What a nanobody needs to bind a gamma-butyrobetaine hydroxylase-like domain

A lone tryptophan, set in a helix, marks the site we are looking at, which also takes in a beta strand and a cluster of arginines. The target is a gamma-butyrobetaine hydroxylase-like N-terminal domain-containing protein from Gammaproteobacteria, and the binder is a nanobody of 126 residues. All the structures and binding effects here are computed rather than measured, so they may be mistaken.

The target sequence: MNLPGNCPAPLAIRNRRNTRSLVIQWTETDAHEISWIELRGSCPCAGCRANRLRGNISLVAEDIAITAIHHMGYGVQLVFSDGHDRGIFPWVYLAKKRC

The starting nanobody: QVQLVETGGGLVQPGGSLRLSCTASGFSVSRADMRWVRQAPGKGLEWLSGISAFSGTTTYADSVKGRFTISRDNAKNTLYLQMNSLQPDDTAVYFCAAERYIGDPDDDDIPLKTYWGQGTQVTVSS

Folding the sequences together gives this model.
């Protein structure tokens, strides 16, 4: 049923500075909070994915932050404070972290 | 349950005025970006006016600027569109729409769902 790019979009996303996390509001009562550090470490871009497949450990600064969010329809682009802007996180990818 | 209900449409003569209401339930109008949109017979949707969440900053399409006024009453949880100097080409179904903010106003909150009312008919004819 959930083909790539077919996961329903959430109602909203919220970038929470006080907890240094992104909250994905899937439904009125179902939300998933993912830390900025985890998001950066799990970035699905080609370069980051290649690093993980080679067994390299991602070194993410403890003070990493999300500095911009761009809606892409099938997901979001997250821009990080380390200058990394190639991460497009599809809803299906983000849903796997709660599913 | 989120719901938007438009009222106040009807038949009016050219040059006349109407005030449309959009009553919201399930969220506070003060916490939503809200707008009026119309669809004339055989045409697509036309954005008319918006009012931002929280600050209440208003914007207008050039076609209605000076004639239409968007406002809201937070106590009644209602959005309004005051329409003056109506002409036959203002004949349309008028919809309100909302994109609500669920989190703290200071968060980078990105609403992804648009809620629509059922629409109310406005007919301008002599």
């Amino acid at each position: 049923m959930n083909l790539p790019g077919n996961c329903p979009a959430p109602l909203a996303i919220r970038n929470r500075r006080n907890t240094r996390s992104l909250v994905i509001q899937w439904t009125e009562t179902d939300a998933h909070e993912i830390s900025w550090i985890e998001l950066r470490g799990s970035c699905p871009c080609a370069g980051c994915r290649a690093n993980r497949l080679r067994g390299n450990i991602s070194l993410v600064a403890e003070d990493i932050a999300i500095t911009a969010i761009h809606h892409m329809g099938y997901g979001v682009q997250l821009v990080f404070s380390d200058g990394h802007d190639r991460g497009i996180f599809p809803w299906v990818y983000l849903a796997k972290k709660r599913c | 349950q989120v719901q938007l209900v438009e009222t106040g449409g009807g038949l009016v003569q050219p040059g006349g005025s109407l005030r449309l209401s959009c009553t919201a339930s399930g969220f506070s109008v003060s916490r939503a970006d809200m707008r009026w949109v119309r669809q004339a017979p055989g045409k697509g949707l036309e954005w008319l006016s918006g009012i931002s969440a929280f600050s209440g900053t208003t914007t207008y399409a050039d076609s209605v600027k000076g004639r239409f006024t968007i406002s809201r009453d937070n106590a009644k949880n209602t959005l309004y569109l005051q329409m003056n100097s109506l002409q036959p080409d203002d004949t349309a179904v008028y919809f309100c729409a909302a994109e609500r903010y669920i989190g703290d106003p200071d968060d980078d909150d990105i609403p992804l769902k648009t809620y629509w009312g059922q629409g109310t008919q406005v007919t301008v004819s002599s």

Numbering runs sequentially along each chain and follows no antibody scheme. In the starting model, the nanobody meets the target through its third hypervariable loop, CDR3. Binder residues D108, I110, L112 and K113 form backbone hydrogen bonds with the target strand that carries L11, I13 and N15, and the side chain of binder L112 reaches the target's tryptophan, W91. Each candidate mutates the best design so far and is compared with it.

1. How would you classify the R100N candidate: affinity-enhancing, affinity-reducing or neutral? Strongly affinity-reducing, by prediction. Binder R100, in CDR3, forms a salt bridge with E28 on a target loop. Asparagine is shorter and uncharged, and with it the nanobody has no reliable placement on the target. The likely cause is the loss of that charge pair, so R100 stays.

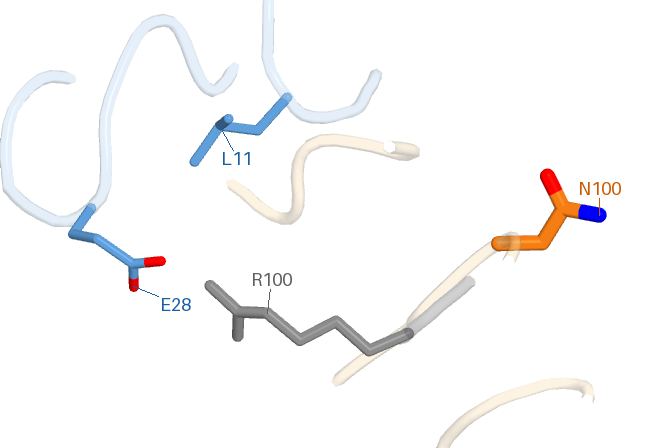
R100N laid onto the earlier design's pose, with the old side chain in gray, the new one in orange, and target L11 and E28 in blue. The close-ups each come from a single predicted structure, whose polar contacts are dashed; only those that persist from model to model count as bonds in the text.

2. Is the binder with I110W weaker or stronger? It is predicted to be weaker. Binder I110 pairs its backbone with target I13 and rests its side chain against target I13 and I69. Tryptophan is also hydrophobic, but its model is too uncertain to show new contacts. Its broad ring probably fits poorly where the compact isoleucine sits, and the mutation is dropped.

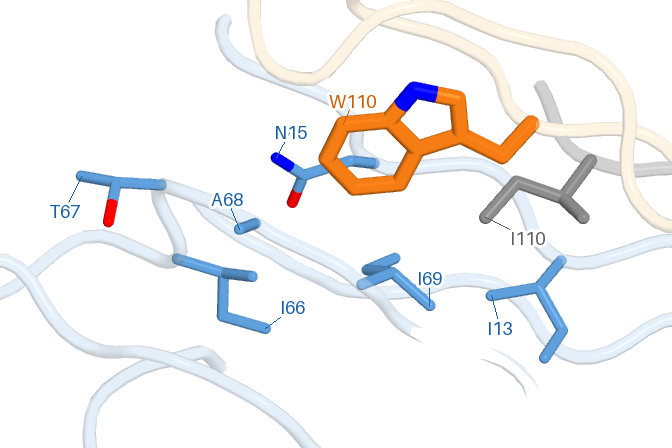
I110W beside target I13, N15 and I66 through I69.

3. A basic question: what does G103E/D108Y do to affinity for the target? It reduces the predicted affinity. Binder G103 only grazes target R14, while binder D108 has a backbone hydrogen bond to target N15 and a salt bridge to target R17. The candidate yields no dependable complex. Tyrosine removes a useful charge and glutamate may restrict the loop, but their effects cannot be separated here, and neither is kept.

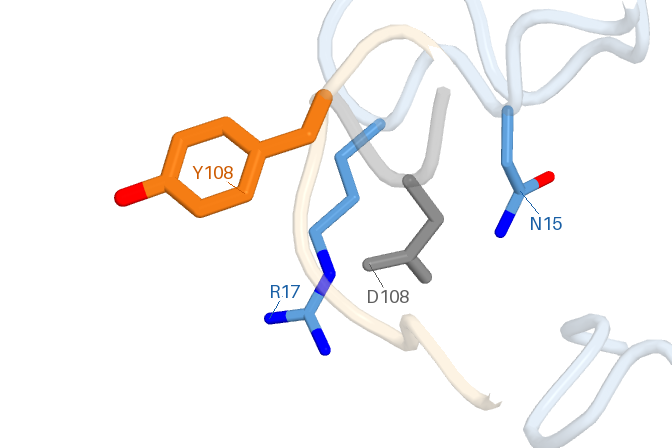
D108Y beside target N15 and R17.

4. What's the verdict on I102Y? Favorable: predicted binding improves. Isoleucine at this CDR3 position touches target L11 and Q25. Tyrosine keeps those contacts, spreads onto target A12, R14 and E28, and hydrogen-bonds to E28, as binder Y115 now does too. A flat aromatic ring seems to cover this surface better than a small branched side chain. This candidate becomes the best design so far.

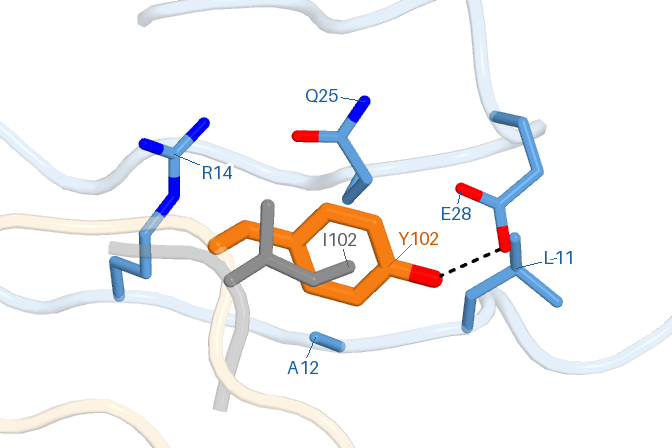
I102Y among target L11, A12, R14, Q25 and E28.

5. Does R100Y count as affinity-enhancing, affinity-reducing or neutral? It is computed to be sharply affinity-reducing. Tyrosine is large and can donate a hydrogen bond, yet it cannot replace the arginine's salt bridge to target E28, and no credible binding arrangement emerges. With both a small and a large neutral replacement faring badly, the positive charge looks like the important feature. R100 is retained.

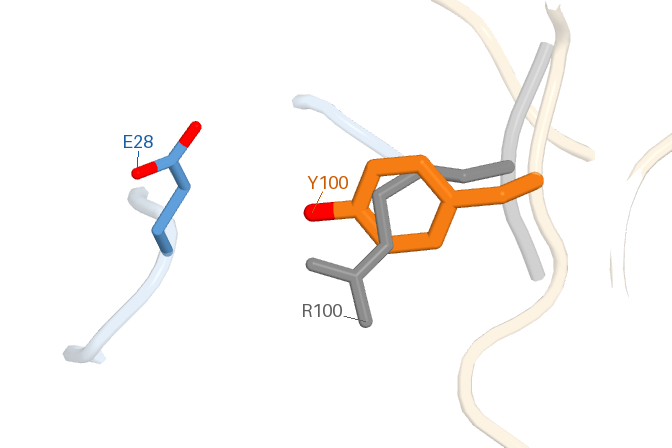
R100Y beside target E28.

6. Weaker or stronger with I110M? Much weaker, in the prediction. Methionine is close to isoleucine in size, so you might expect it to sit equally well on target I13 and I69, but the model cannot place this candidate with any certainty. Taken with the tryptophan result, this suggests that shape matters beyond hydrophobicity. Isoleucine branches next to the backbone, which favors the extended conformation used in strand pairing, and it remains in the design.

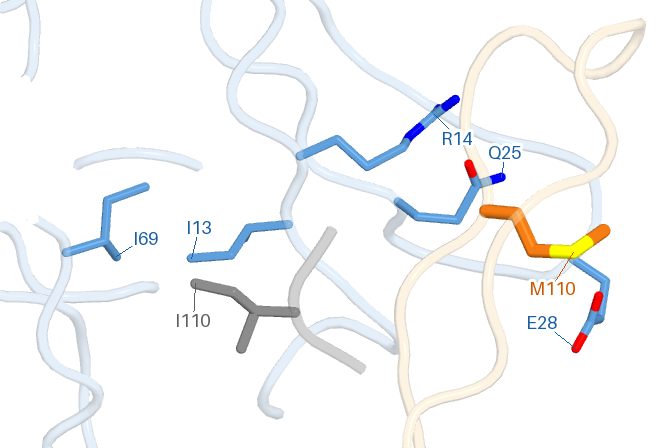
I110M laid onto the earlier design's pose, with target I13, R14 and I69 among the residues drawn.

7. What does a simple mutation like G103A do to affinity? It lowers the computed affinity a great deal. The binder's glycine hardly meets target R14, and the alanine candidate gives no trustworthy structure, so contacts do not explain the result. Glycine may allow a bend or a close approach that a side chain obstructs, which would also fit the earlier candidate containing G103E. G103 stays.

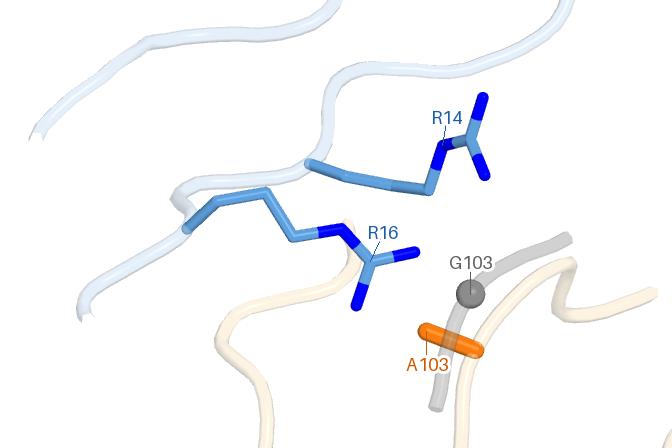
G103A near target R14 and R16.

8. How should we judge F54Y/D108E? Favorably, since modelled binding improves. Binder position 54, in CDR2, has no lasting contact with the target as either residue. Binder E108 keeps the backbone hydrogen bond to target N15 and now lies against that residue, although the salt bridge to target R17 is absent from this model. These contacts offer no clear explanation, and neither mutation can take the credit alone. Both are carried forward, joining I102Y.

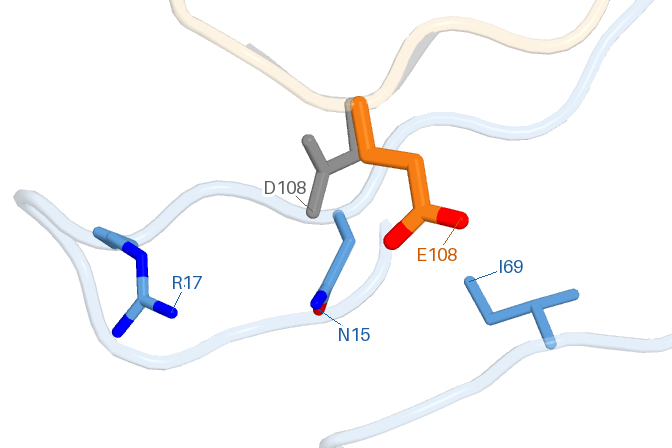
D108E beside target N15, R17 and I69.

9. Where does D109E belong: affinity-enhancing, affinity-reducing or neutral? Affinity-enhancing, by prediction. Binder D109 leans on target R14, and the longer glutamate reaches target A12 as well. Nearby, binder D107 gains a salt bridge to the same arginine. The extra methylene plausibly adds packing while helping this acidic stretch of CDR3 settle against the target's positive charges. D109E joins the best design so far.

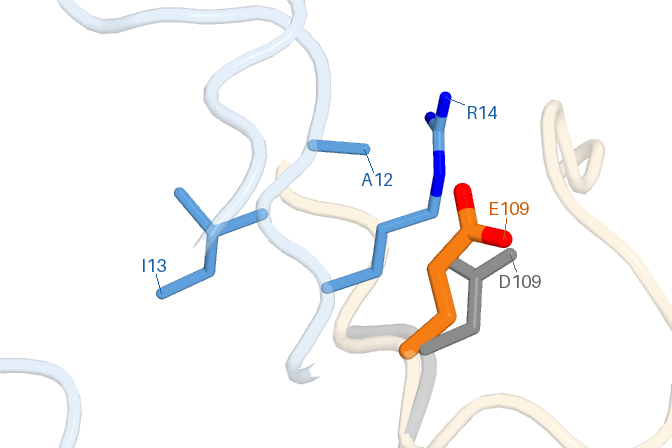
D109E beside target A12, I13 and R14.

10. Would you expect the binder with Y102N/D107Y to be weaker or stronger? The prediction is far weaker. In the best design so far, binder Y102 covers target L11, A12, Q25 and E28, and binder D107 forms salt bridges with target R14 and R16. This candidate gives up the ring at one position and the charge at the other, and its position on the target is unresolved. Either loss could be responsible, and both mutations are set aside.

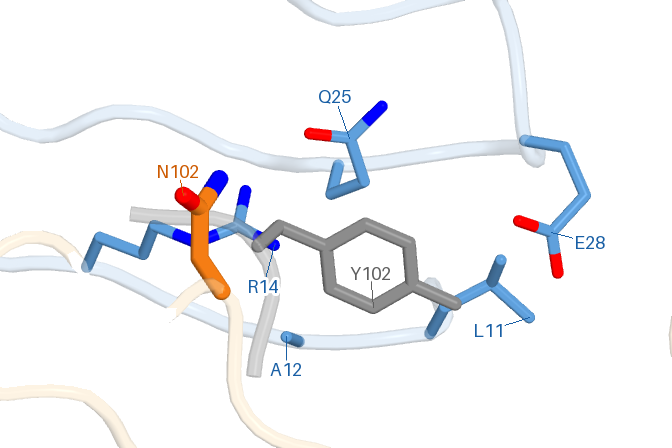
Y102N among target L11, A12, R14, Q25 and E28.

11. Forgive a plain question, but what does L112Q do to affinity? It cuts the predicted affinity severely. Binder L112 nestles among target P10, A12, H71 and W91. Glutamine preserves the backbone hydrogen bond to target L11, contacts the target from P10 through I13, and even hydrogen-bonds to target H71, but it no longer packs against H71 or W91. A polar amide is apparently a poor exchange for leucine in this largely nonpolar spot, so L112 is kept.

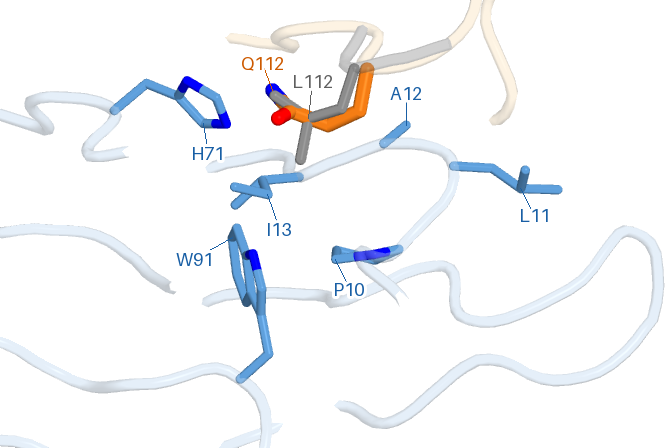
L112Q among target P10 through I13, H71 and W91.

12. What's the verdict on Y102F? Neutral, with predicted binding about unchanged. Phenylalanine still lies on target L11, A12 and Q25, but the hydrogen bonds to target E28 from binder positions 102 and 115 disappear, while binder L112 picks up contact with target I13. We can infer that the ring matters more than its hydroxyl. The best design so far keeps its tyrosine.

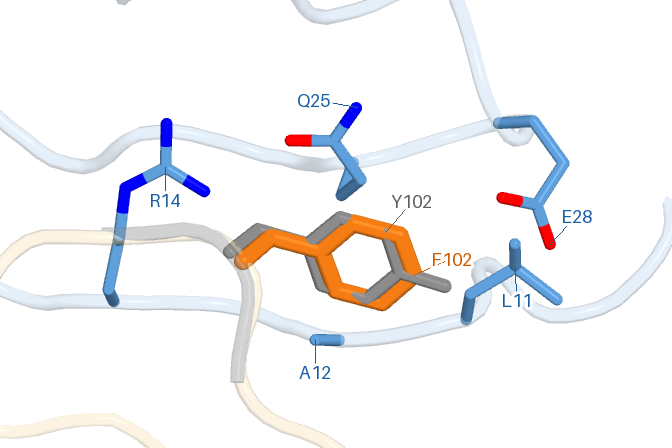
Y102F among target L11, A12, R14, Q25 and E28.

13. Would you call Y102K affinity-enhancing, affinity-reducing or neutral? Affinity-reducing, as modelled. Lysine makes a salt bridge with target E28 and still touches target Q25, but it loses target L11 and A12. Meanwhile, target R14 trades its salt bridge with binder D107 for one with binder E109. The new charge pair seems not to repay the lost ring packing, and Y102 remains.

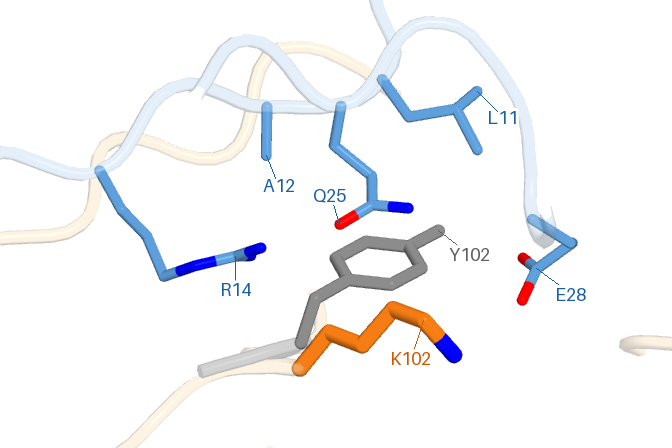
Y102K among target L11, A12, R14, Q25 and E28.

14. Weaker or stronger: the binder with Y102F/D107E? Neither, according to the prediction. Binder F102 covers target L11, A12, Q25 and E28 without the tyrosine's hydrogen bond, and binder E107 maintains the salt bridges to target R14 and R16. The backbone hydrogen bond between binder K113 and target L11 is lost. Preserving the ring and the negative charge appears to be enough to hold level, but neither mutation is adopted.

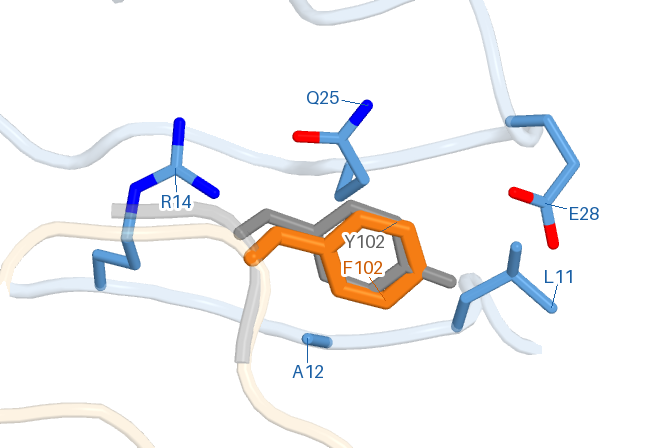
The Y102F mutation of Y102F/D107E, with target L11, A12, R14, Q25 and E28.

15. Simply put, what does E108D do to affinity? It leaves the predicted affinity about where it is. In the best design so far, binder E108 does form a salt bridge with target R17, alongside its backbone hydrogen bond to target N15. Aspartate retains only the backbone bond, which suggests that this salt bridge adds little here. The result also cautions against crediting D108E for the earlier gain from F54Y/D108E. E108 stays in place.

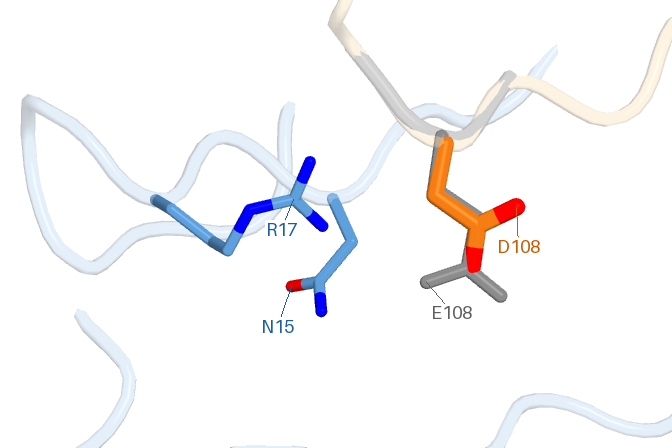
E108D beside target N15 and R17.

16. What verdict would you give K113F? Unfavorable, with much weaker binding predicted. Binder K113 hydrogen-bonds to the backbone of target L11 and also rests against that residue. Phenylalanine could in principle do both, yet the candidate finds no convincing fit. Its rigid ring may crowd this end of the paired strand, or the lysine's charge may matter in a way the contacts do not show. K113 is kept.

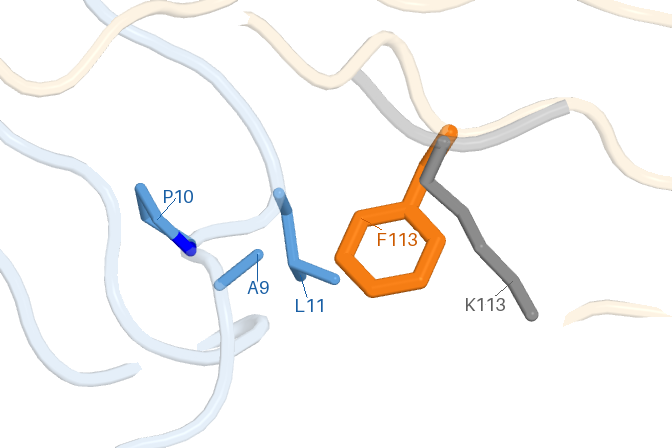
K113F laid onto the earlier design's pose, beside target A9, P10 and L11.

The best design overall is candidate 9, which carries F54Y/I102Y/D108E/D109E. It ranks far above the start in predicted binding, and its interface is modelled with moderate confidence.

Its sequence: QVQLVETGGGLVQPGGSLRLSCTASGFSVSRADMRWVRQAPGKGLEWLSGISAYSGTTTYADSVKGRFTISRDNAKNTLYLQMNSLQPDDTAVYFCAAERYYGDPDDEEIPLKTYWGQGTQVTVSS

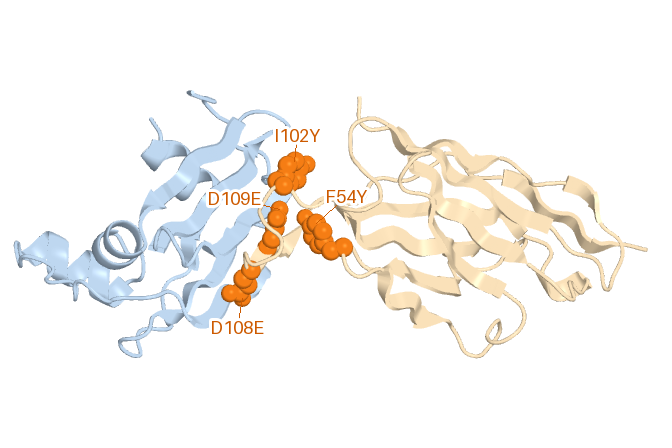
The whole final complex, with the target in pale blue, the binder in pale orange, and the side chains that differ from the start as orange spheres.

So what does this target want from a binder? The predictions favor a CDR3 that runs along the target strand, pairing the backbones of binder positions 108, 110, 112 and 113 with target N15, I13 and L11. On that frame, they favor a branched isoleucine at binder 110 against target I13 and I69, and a nonpolar leucine at binder 112 against target H71 and W91. Binder 102 does best with an aromatic ring, either tyrosine or phenylalanine, spread over target L11, A12 and Q25.

Around this core, the predictions favor complementary charge: arginine at binder 100 for target E28, and acidic residues at binder 107 to 109 for target R14, R16 and R17. Glutamate is preferred at binder 109, while either acid appears to serve at 107 and 108. Glycine at binder 103 and lysine at 113 are best left alone, and the contribution of binder Y54 is unresolved.

The predictions argue against neutralizing binder 100, giving 103 a side chain, putting methionine or tryptophan at 110, or placing phenylalanine at 113. They also argue against trading nonpolar packing for a new polar contact, since both lysine at binder 102 and glutamine at 112 gain such a contact and still lower the predicted affinity.